# Nanobody design against a Clostridium carrier domain

The target is a carrier domain-containing protein from Clostridium, possibly a single domain of a longer chain. The binder is a nanobody (VHH).

Target sequence: MENDRNNKELIKNEIAEVMDKLFNIQIDEESLDEPLLGKRLKLTARDLVYLYFEIKNIWNINISEESIISGKFHTINSIITLIQEN

Starting nanobody: QVQLVESGGGLVQAGGSLRLSCAASGFISSNSIFWWYRQAPGKEREWVAAIISDGSAAWYADSVKGRFTISRDNAKNTVYLQMNSLKPEDTAVYYCNVERRKTYEWVEDYWGQGTQVTVSA

Predicted starting complex, target first:
């Protein structure tokens, strides 16, 4: 429960809940590296505003505009990494 | 009660610039999202740009990315849309919107009355 694997699993489960509640999208292991704006997940740029807002409030983090532009807010796994680096 | 008043619209030639302002009266919580929308005659209203109320992040529709910049002046409780390299297809009524949200939930939103932007060839 206290190793890095368990922490990552908890973050993933929280993000999965956000994806389900906001977009009615069910996340599986194949989804974790899929582009959020890609053809499988099909989020729009507008959807990312809401996703960012929820992530920021749940984890109390500030993601820099530079991080967003550089593509660090691109996949579920990249978001997990951003949360872990907070 | 929140009221939003847009200003700064007008007539401008293609390639020109305008800066829209959205002045908010009343309480705007830190858990809010400011939006600019626009609606051209005969078209559905579409989002243009968004900024988180603390100014930490902003997003843009593909059609305006690189040309428009949304910003916020916390001291004046005002949101701006700087519009550069304007094109005739940017012609629309521009609306300011603020959404007050909780985690996972939308709670309430407020809309301004709009300001007309007309871009001539």
């Amino acid at each position: 429960m206290e190793n890095d694997r368990n922490n990552k699993e908890l973050i993933k489960n929280e993000i999965a809940e956000v994806m389900d509640k906001l977009f009615n999208i069910q996340i599986d292991e194949e989804s974790l590296d899929e582009p959020l704006l890609g053809k499988r997940l099909k989020l729009t740029a507008r959807d990312l505003v809401y996703l960012y807002f929820e992530i920021k409030n749940i984890w109390n983090i500030n993601i820099s505009e530079e991080s967003i532009i550089s593509g660090k807010f691109h996949t579920i796994n990249s978001i997990i990494t951003l949360i872990q680096e907070n | 009660q929140v009221q939003l008043v847009e200003s700064g619209g007008g007539l401008v030639q293609a390639g020109g610039s305008l800066r829209l302002s959205c002045a908010a009266s009343g309480f705007i919580s830190s858990n809010s999202i400011f939006w600019w929308y626009r609606q051209a005659p005969g078209k559905e209203r579409e989002w243009v740009a968004a900024i988180i109320s603390d100014g930490s992040a902003a997003w843009y529709a593909d059609s305006v990315k690189g040309r428009f910049t949304i910003s916020r002046d916390n001291a004046k409780n005002t949101v701006y849309l700087q519009m550069n390299s304007l094109k005739p297809e940017d012609t629309a009524v521009y609306y300011c919107n603020v959404e007050r949200r909780k985690t996972y939930e939308w709670v309430e939103d407020y809309w301004g009355q709009g300001t007309q932007v007309t871009v001539s060839a």

The site is mostly helical. It centers on target Val49, Tyr50, Tyr52 and Phe53, flanked by charged Arg46, Glu54 and Lys56, and extends to Val18, Lys21 and Leu22 on another helix. All structures and binding effects described here are computed predictions, not measurements.

Numbering is sequential along each chain and follows no antibody scheme. Residues are the nanobody's unless marked as the target's. Each mutant is made from, and compared with, the parent sequence, meaning the best design so far.

## 1. R101I + Y104V

R101I + Y104V is predicted to be severely damaging. In CDR3, Arg101 rests against target Tyr50 and Phe53 and forms a salt bridge with target Glu54, while Tyr104 lies on target Val18, Lys21 and Ile58. The shorter replacements probably give up both charge pairing and reach, and no reliable complex emerges.

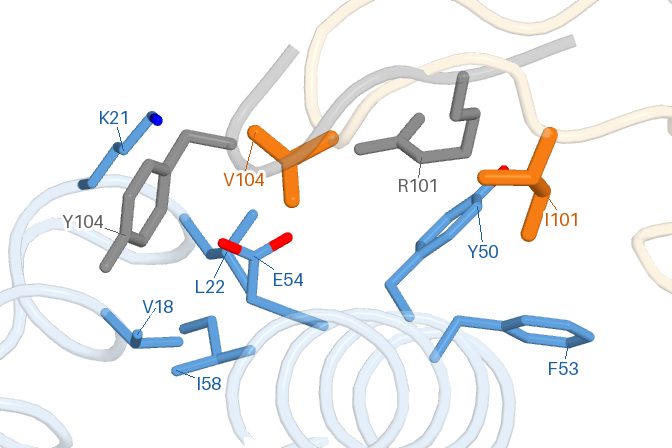
R101I + Y104V near target Val18, Lys21, Phe53 and Glu54, with old side chains gray, new ones orange and target residues blue. In every panel, a dashed line is a polar contact in that particular model; the text counts only contacts that most of the models share.

## 2. I52F + S56N

The calculation favors I52F + S56N, which becomes the parent sequence. In CDR2, Ile52 touches target Tyr52 and Phe53; Phe52 keeps both and adds target Val49 and Lys56. Position 56 trades a hydrogen bond to target Tyr52 for contact with target Ser64. The larger ring plausibly covers the aromatic patch better, though neither mutation is isolated.

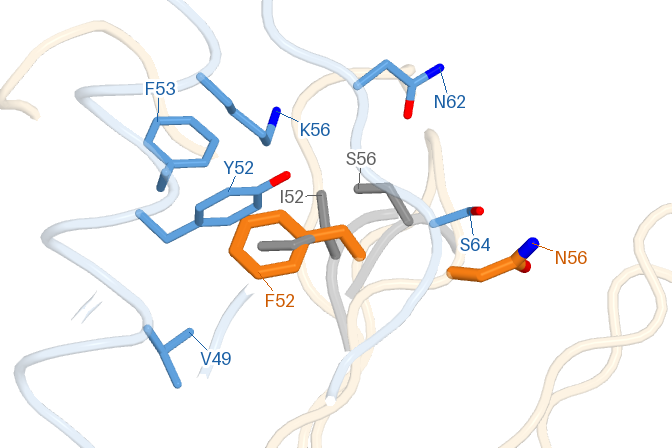
I52F + S56N beside target Val49, Tyr52, Phe53, Lys56 and Ser64.

## 3. A50W + K102F

A50W + K102F ranks far lower, with no dependable binding mode. Ala50 in CDR2 sits directly against target Val49, where tryptophan may not fit. Lys102 in CDR3 only grazes target Phe53 and Glu54, so its contacts offer less of an explanation.

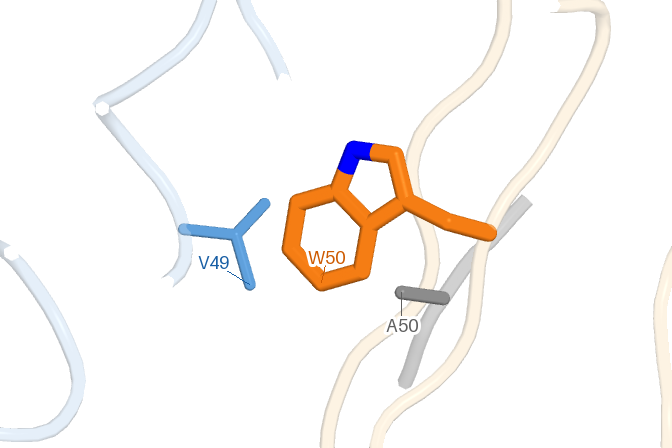
A50W next to target Val49.

## 4. F52N + E99Y

F52N + E99Y brings a large predicted loss. Asn52 retains only target Phe53 from the phenylalanine's broad footprint. Glu99 in CDR3 hydrogen-bonds to target Tyr50, but the mutant docks differently, with Tyr99 bonding to target Thr44 and Asp47. These new bonds apparently do not compensate for the original fit.

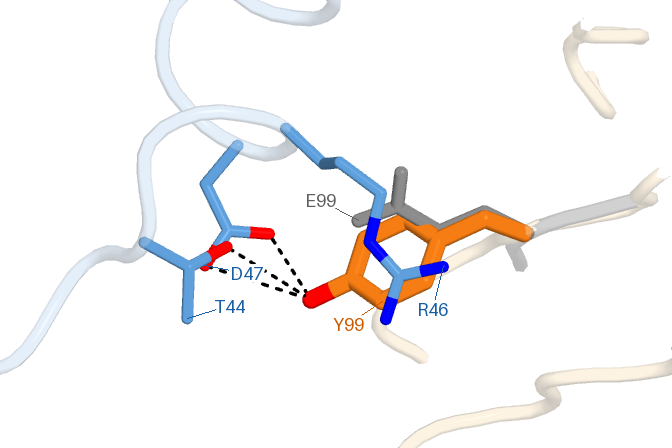
E99Y near target Thr44, Arg46 and Asp47, with the old binder overlaid on the new pose.

## 5. A50P + A57L + T103V + Y104K

This fourfold mutant is strongly disfavored by the calculation and has no credible placement. Ala50 and Ala57 lie against target Val49 and Tyr52 respectively, and Thr103 skims target Glu54. Proline may distort the strand at 50, while Lys104 replaces a ring covering target Val18, Lys21 and Leu22 with a positive charge near that lysine.

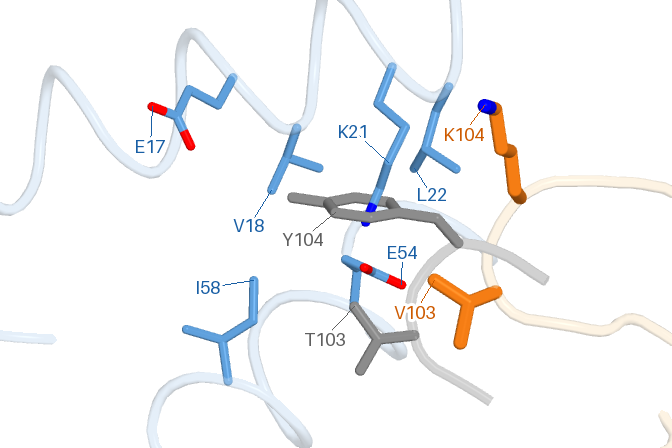
T103V + Y104K near target Val18, Lys21, Leu22 and Glu54.

## 6. R101K + Y104F

R101K + Y104F is predicted to impair binding. Lys101 preserves the salt bridge to target Glu54 but loses target Tyr50, perhaps for want of arginine's flat guanidinium group. Phe104 keeps tyrosine's packing without its backbone hydrogen bond to target Glu54. Ile33, Ala50 and Phe52 all lose target Val49, suggesting a looser center.

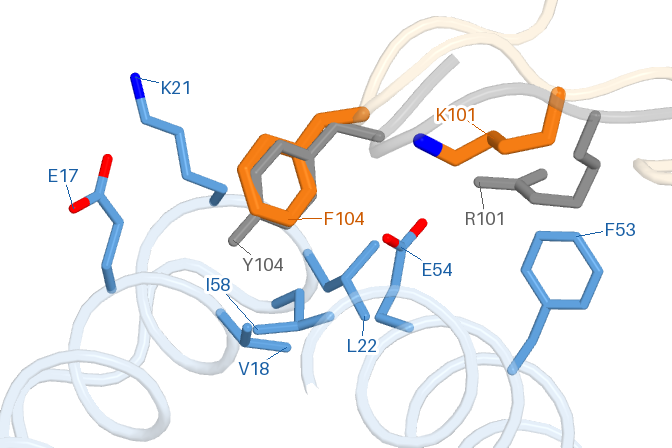
R101K + Y104F beside target Val18, Leu22, Phe53 and Glu54.

## 7. N31W + F52W

A steep predicted loss follows N31W + F52W. Asn31 in CDR1 contacts target Phe53, whereas Trp31 only brushes target Tyr50. Trp52 keeps just target Phe53. The nanobody shifts, giving Glu99 a salt bridge to target Arg46 but costing Trp35, Trp47 and Ala50 some packing. The added bulk seems to displace the binder.

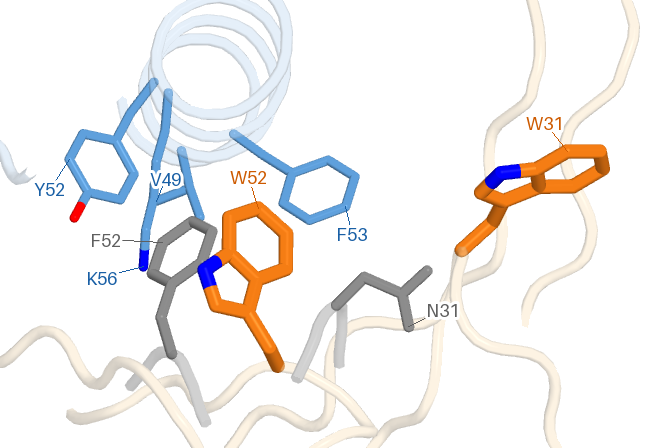
N31W + F52W near target Val49, Tyr52, Phe53 and Lys56.

## 8. I33L + D54N

I33L + D54N is predicted to be very damaging. Ile33 in CDR1 fits against target Val49, Tyr50 and Phe53, and Asp54 in CDR2 forms a salt bridge with target Lys56. Leucine branches differently and asparagine is uncharged; either change could explain why no convincing complex forms.

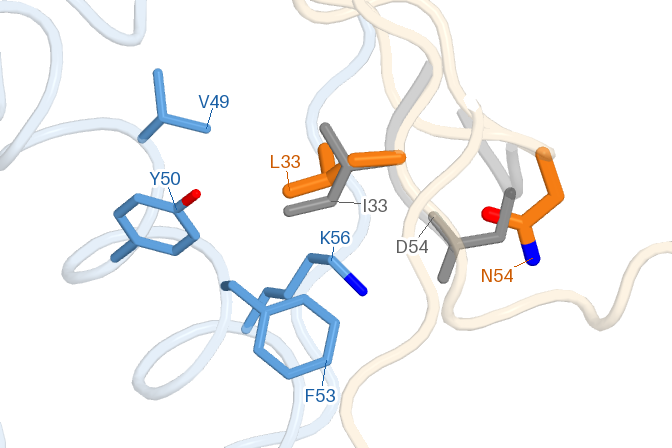
I33L + D54N overlaid on the parent pose, near target Val49, Tyr50, Phe53 and Lys56.

## 9. I33L + F52K + D54S + T103D

These mutations together rank far below the parent sequence, leaving the docking uncertain. Besides reshaping position 33, they remove the Phe52 ring and the acid that pairs with target Lys56. Lys52 near target Lys56, and Asp103 near target Glu54, could also bring like charges together.

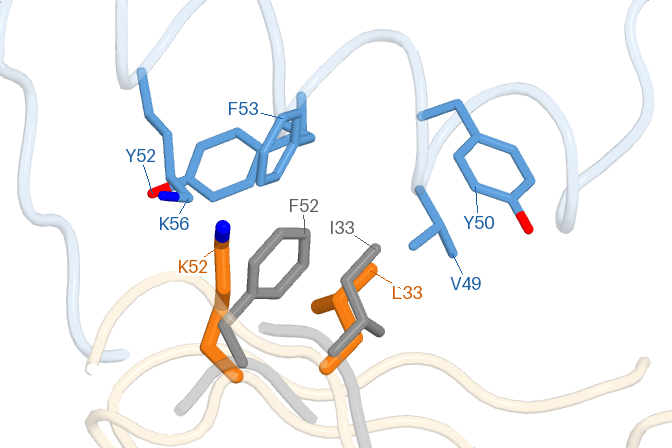
I33L + F52K overlaid on the parent pose, near target Val49, Tyr52, Phe53 and Lys56.

## 10. I33L + A57L

The calculation strongly disfavors I33L + A57L. Leu57 extends from target Tyr52 to target Glu65 and Ile68, but Leu33 loses target Phe53. Ala50 also leaves target Val49, and Tyr104 leaves target Leu22. Extra contact at the edge appears not to repay losses at the center.

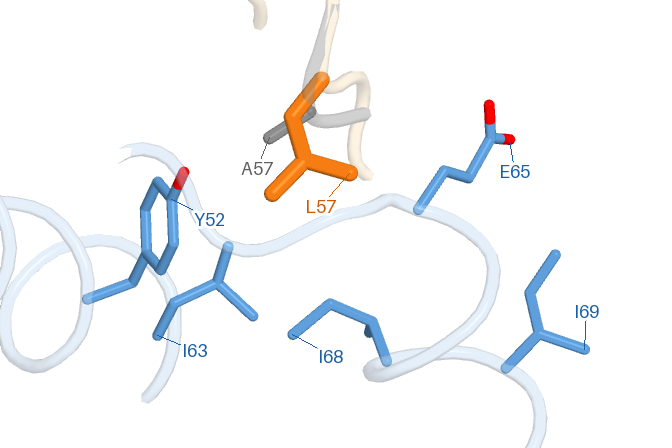
A57L beside target Tyr52, Glu65 and Ile68.

## 11. G55I + K102Y

G55I + K102Y is predicted to impair binding sharply, and yields no trustworthy complex. Gly55 barely reaches target Asn62 and Lys102 is also peripheral, so contacts do not explain the result. The CDR2 turn may need a backbone shape that glycine adopts easily and isoleucine does not.

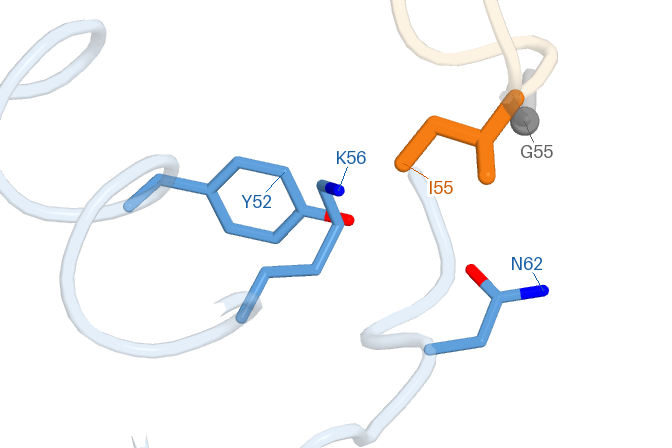
G55I near target Tyr52, Lys56 and Asn62.

## 12. R101Q + K102G

R101Q + K102G ranks much lower and cannot be placed reliably. Glutamine cannot reproduce the Arg101 salt bridge to target Glu54 and may cover target Tyr50 and Phe53 less well. Gly102 could also loosen CDR3.

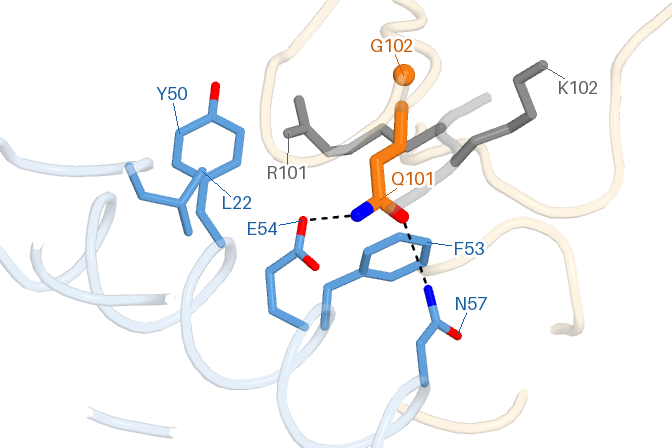
R101Q + K102G near target Tyr50, Phe53 and Glu54.

## 13. A50S + G55A + W59F + Y104S

This combination gives a large predicted loss. Ser50 still meets target Val49, Ala55 is marginal, and Phe59 in CDR2 keeps tryptophan's contacts with target Leu48, Val49 and Tyr52. The clearest change is Ser104, which has no steady contact where tyrosine covered target Val18, Lys21 and Leu22. Arg101 also loses target Tyr50, although Trp106 picks up target Tyr50 and Phe53.

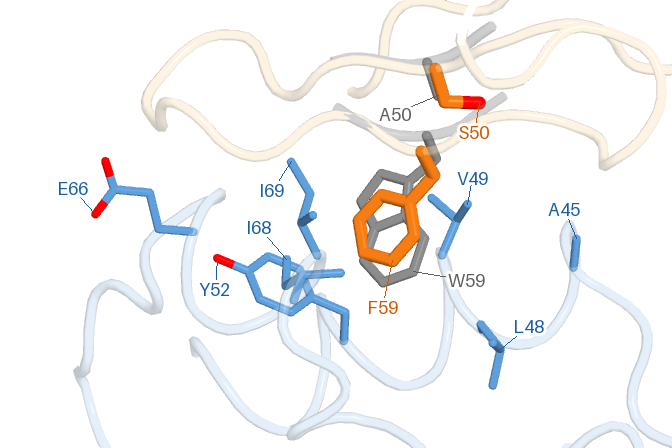
A50S + W59F beside target Leu48, Val49, Tyr52 and Ile68.

## 14. I33L + A50N + F52W + Y104E

The calculation rates this mutant as highly damaging and finds no firm binding mode. Positions 33, 50 and 52 all pack around target Val49, and each changes shape or size. Glu104 replaces a ring with an acid near target Val18, Leu22 and Glu54, probably a poor match.

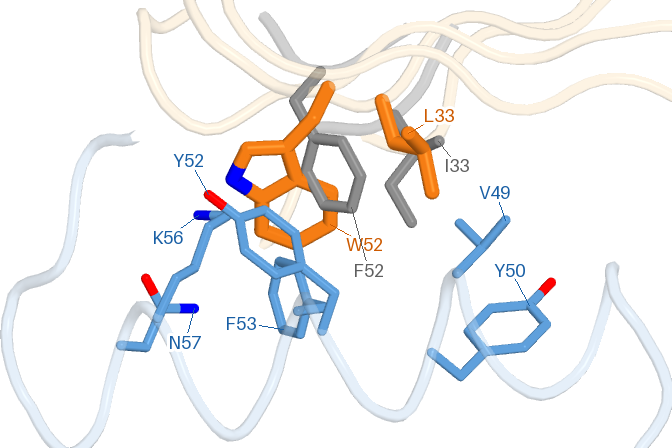
I33L + F52W overlaid on the parent pose, near target Val49, Tyr50, Tyr52 and Phe53.

## 15. G55W + Y104P

G55W + Y104P is heavily disfavored by the calculation, with no reliable complex. Tryptophan puts bulk into the glycine turn near target Asn62. Proline removes the aromatic packing at 104 and lacks a backbone NH, which may cost the hydrogen bond to target Glu54.

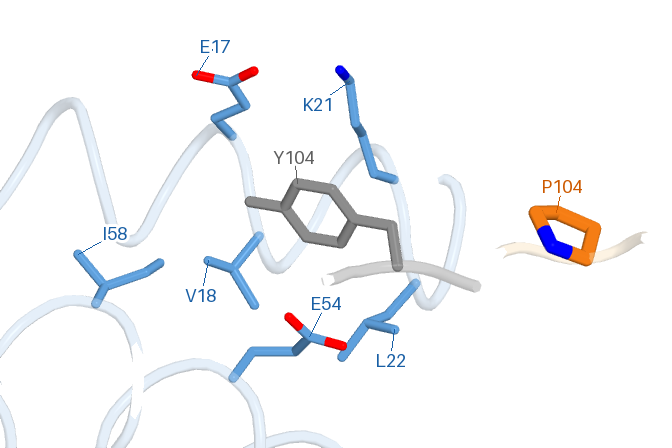
Y104P overlaid on the parent pose, near target Val18, Lys21, Leu22 and Glu54.

## 16. N56G + Y104F

N56G + Y104F is predicted to improve binding and becomes the parent sequence. Gly56 gives up target Ser64 and makes only light contacts, but neighboring Ala57 gains a backbone hydrogen bond to target Tyr52 and packing on target Glu65. Glycine may let the loop settle closer, although Phe52 loses target Lys56.

Phe104 keeps tyrosine's contacts, including the backbone bond to target Glu54, and adds target Ile58. The hydroxyl thus seems dispensable, and the loss in mutant 6 may owe more to R101K.

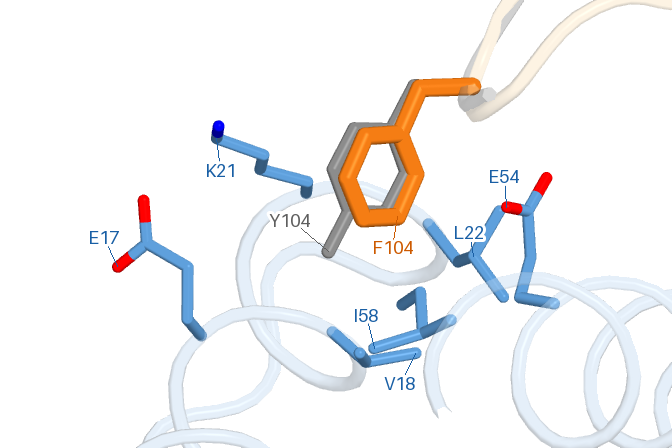
Y104F beside target Val18, Lys21, Leu22, Glu54 and Ile58.

## 17. W35F + G55I

W35F + G55I ranks far lower. Trp35 in CDR1 spans target Arg46, Val49 and Tyr50, and the smaller Phe35 misses the arginine. Ile55 meets target Tyr52 but loses glycine's backbone hydrogen bond to target Lys56. Phe52 regains that lysine, yet Ala57 loses its newly gained contacts, suggesting a disturbed turn.

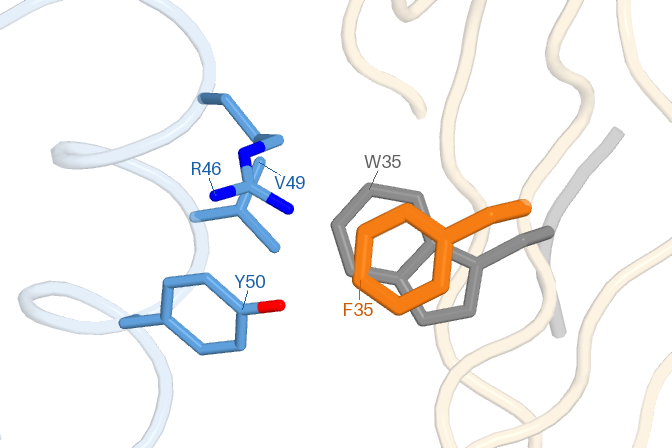
W35F beside target Arg46, Val49 and Tyr50.

## 18. W35F + F52V

A large loss is predicted for W35F + F52V. Phe35 has no lasting target contact, and Val52 keeps target Tyr52 but not target Val49 or Phe53. Asn31 and Ala57 also lose contacts, while Trp106 gains target Tyr50. Shrinking both rings probably leaves the center underfilled.

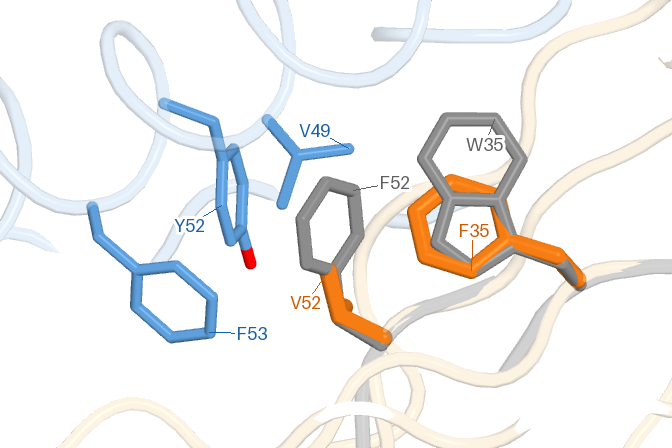
W35F + F52V near target Val49, Tyr52 and Phe53, with the old binder overlaid on the new pose.

## 19. S32A + F34L + A57P + T103R

This mutant is predicted to be advantageous and is carried forward. Pro57 loses alanine's backbone hydrogen bond to target Tyr52 but adds packing on target Ile68, and may stiffen CDR2. Arg103, unlike the marginal threonine, packs on target Ile58 and takes over the salt bridge to target Glu54 from Arg101. Phe52 regains target Lys56. Positions 32 and 34 in CDR1 have no steady target contact before or after, so any effect is likely indirect. No single mutation can be credited.

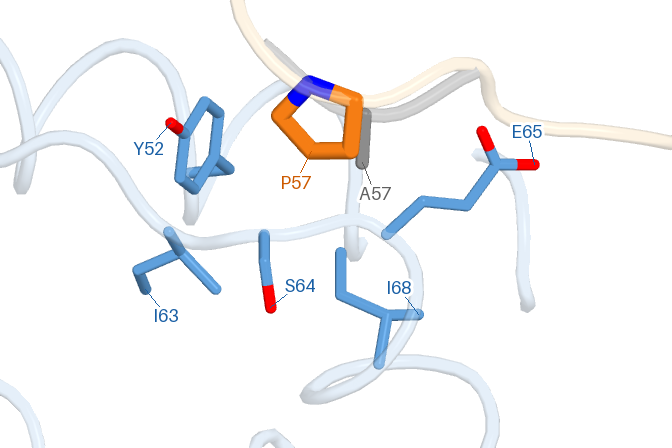
A57P beside target Tyr52, Glu65 and Ile68.

## Final design and target preferences

Mutant 19 is the best design overall, ranking far above the start with a confidently predicted interface. It carries S32A + F34L + I52F + S56G + A57P + T103R + Y104F.

Final nanobody: QVQLVESGGGLVQAGGSLRLSCAASGFISSNAILWWYRQAPGKEREWVAAIFSDGGPAWYADSVKGRFTISRDNAKNTVYLQMNSLKPEDTAVYYCNVERRKRFEWVEDYWGQGTQVTVSA

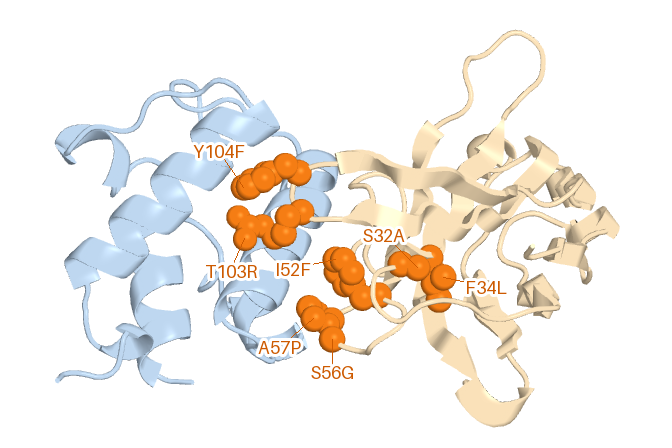
The final complex, with the target pale blue, the nanobody pale orange and side chains that differ from the start as orange spheres.

The predictions favor a closely fitted hydrophobic center over target Val49, Tyr50, Tyr52 and Phe53, built from Ile33, Trp35, a small Ala50, Phe52 and Trp59. They also favor a phenylalanine or tyrosine ring at 104 over target Val18, Lys21 and Leu22. In CDR2, the preferred design has glycines at 55 and 56, followed by Pro57 against target Tyr52 and Ile68.

Polar partners surround this center. Asp54 pairs with target Lys56, Arg103 with target Glu54, Glu99 with target Tyr50, and framework Tyr37 with target Arg46, which framework Trp47 also covers. Arg101 remains useful-looking for its packing on target Tyr50 and Phe53, even without its salt bridge.

Because mutations come in groups, individual preferences are inferences. With that caveat, the predictions argue against leucine at 33, a smaller ring at 35, anything larger than alanine at 50, tryptophan or small or polar residues at 52, replacing Gly55 or Arg101, neutralizing Asp54, and removing the ring at 104.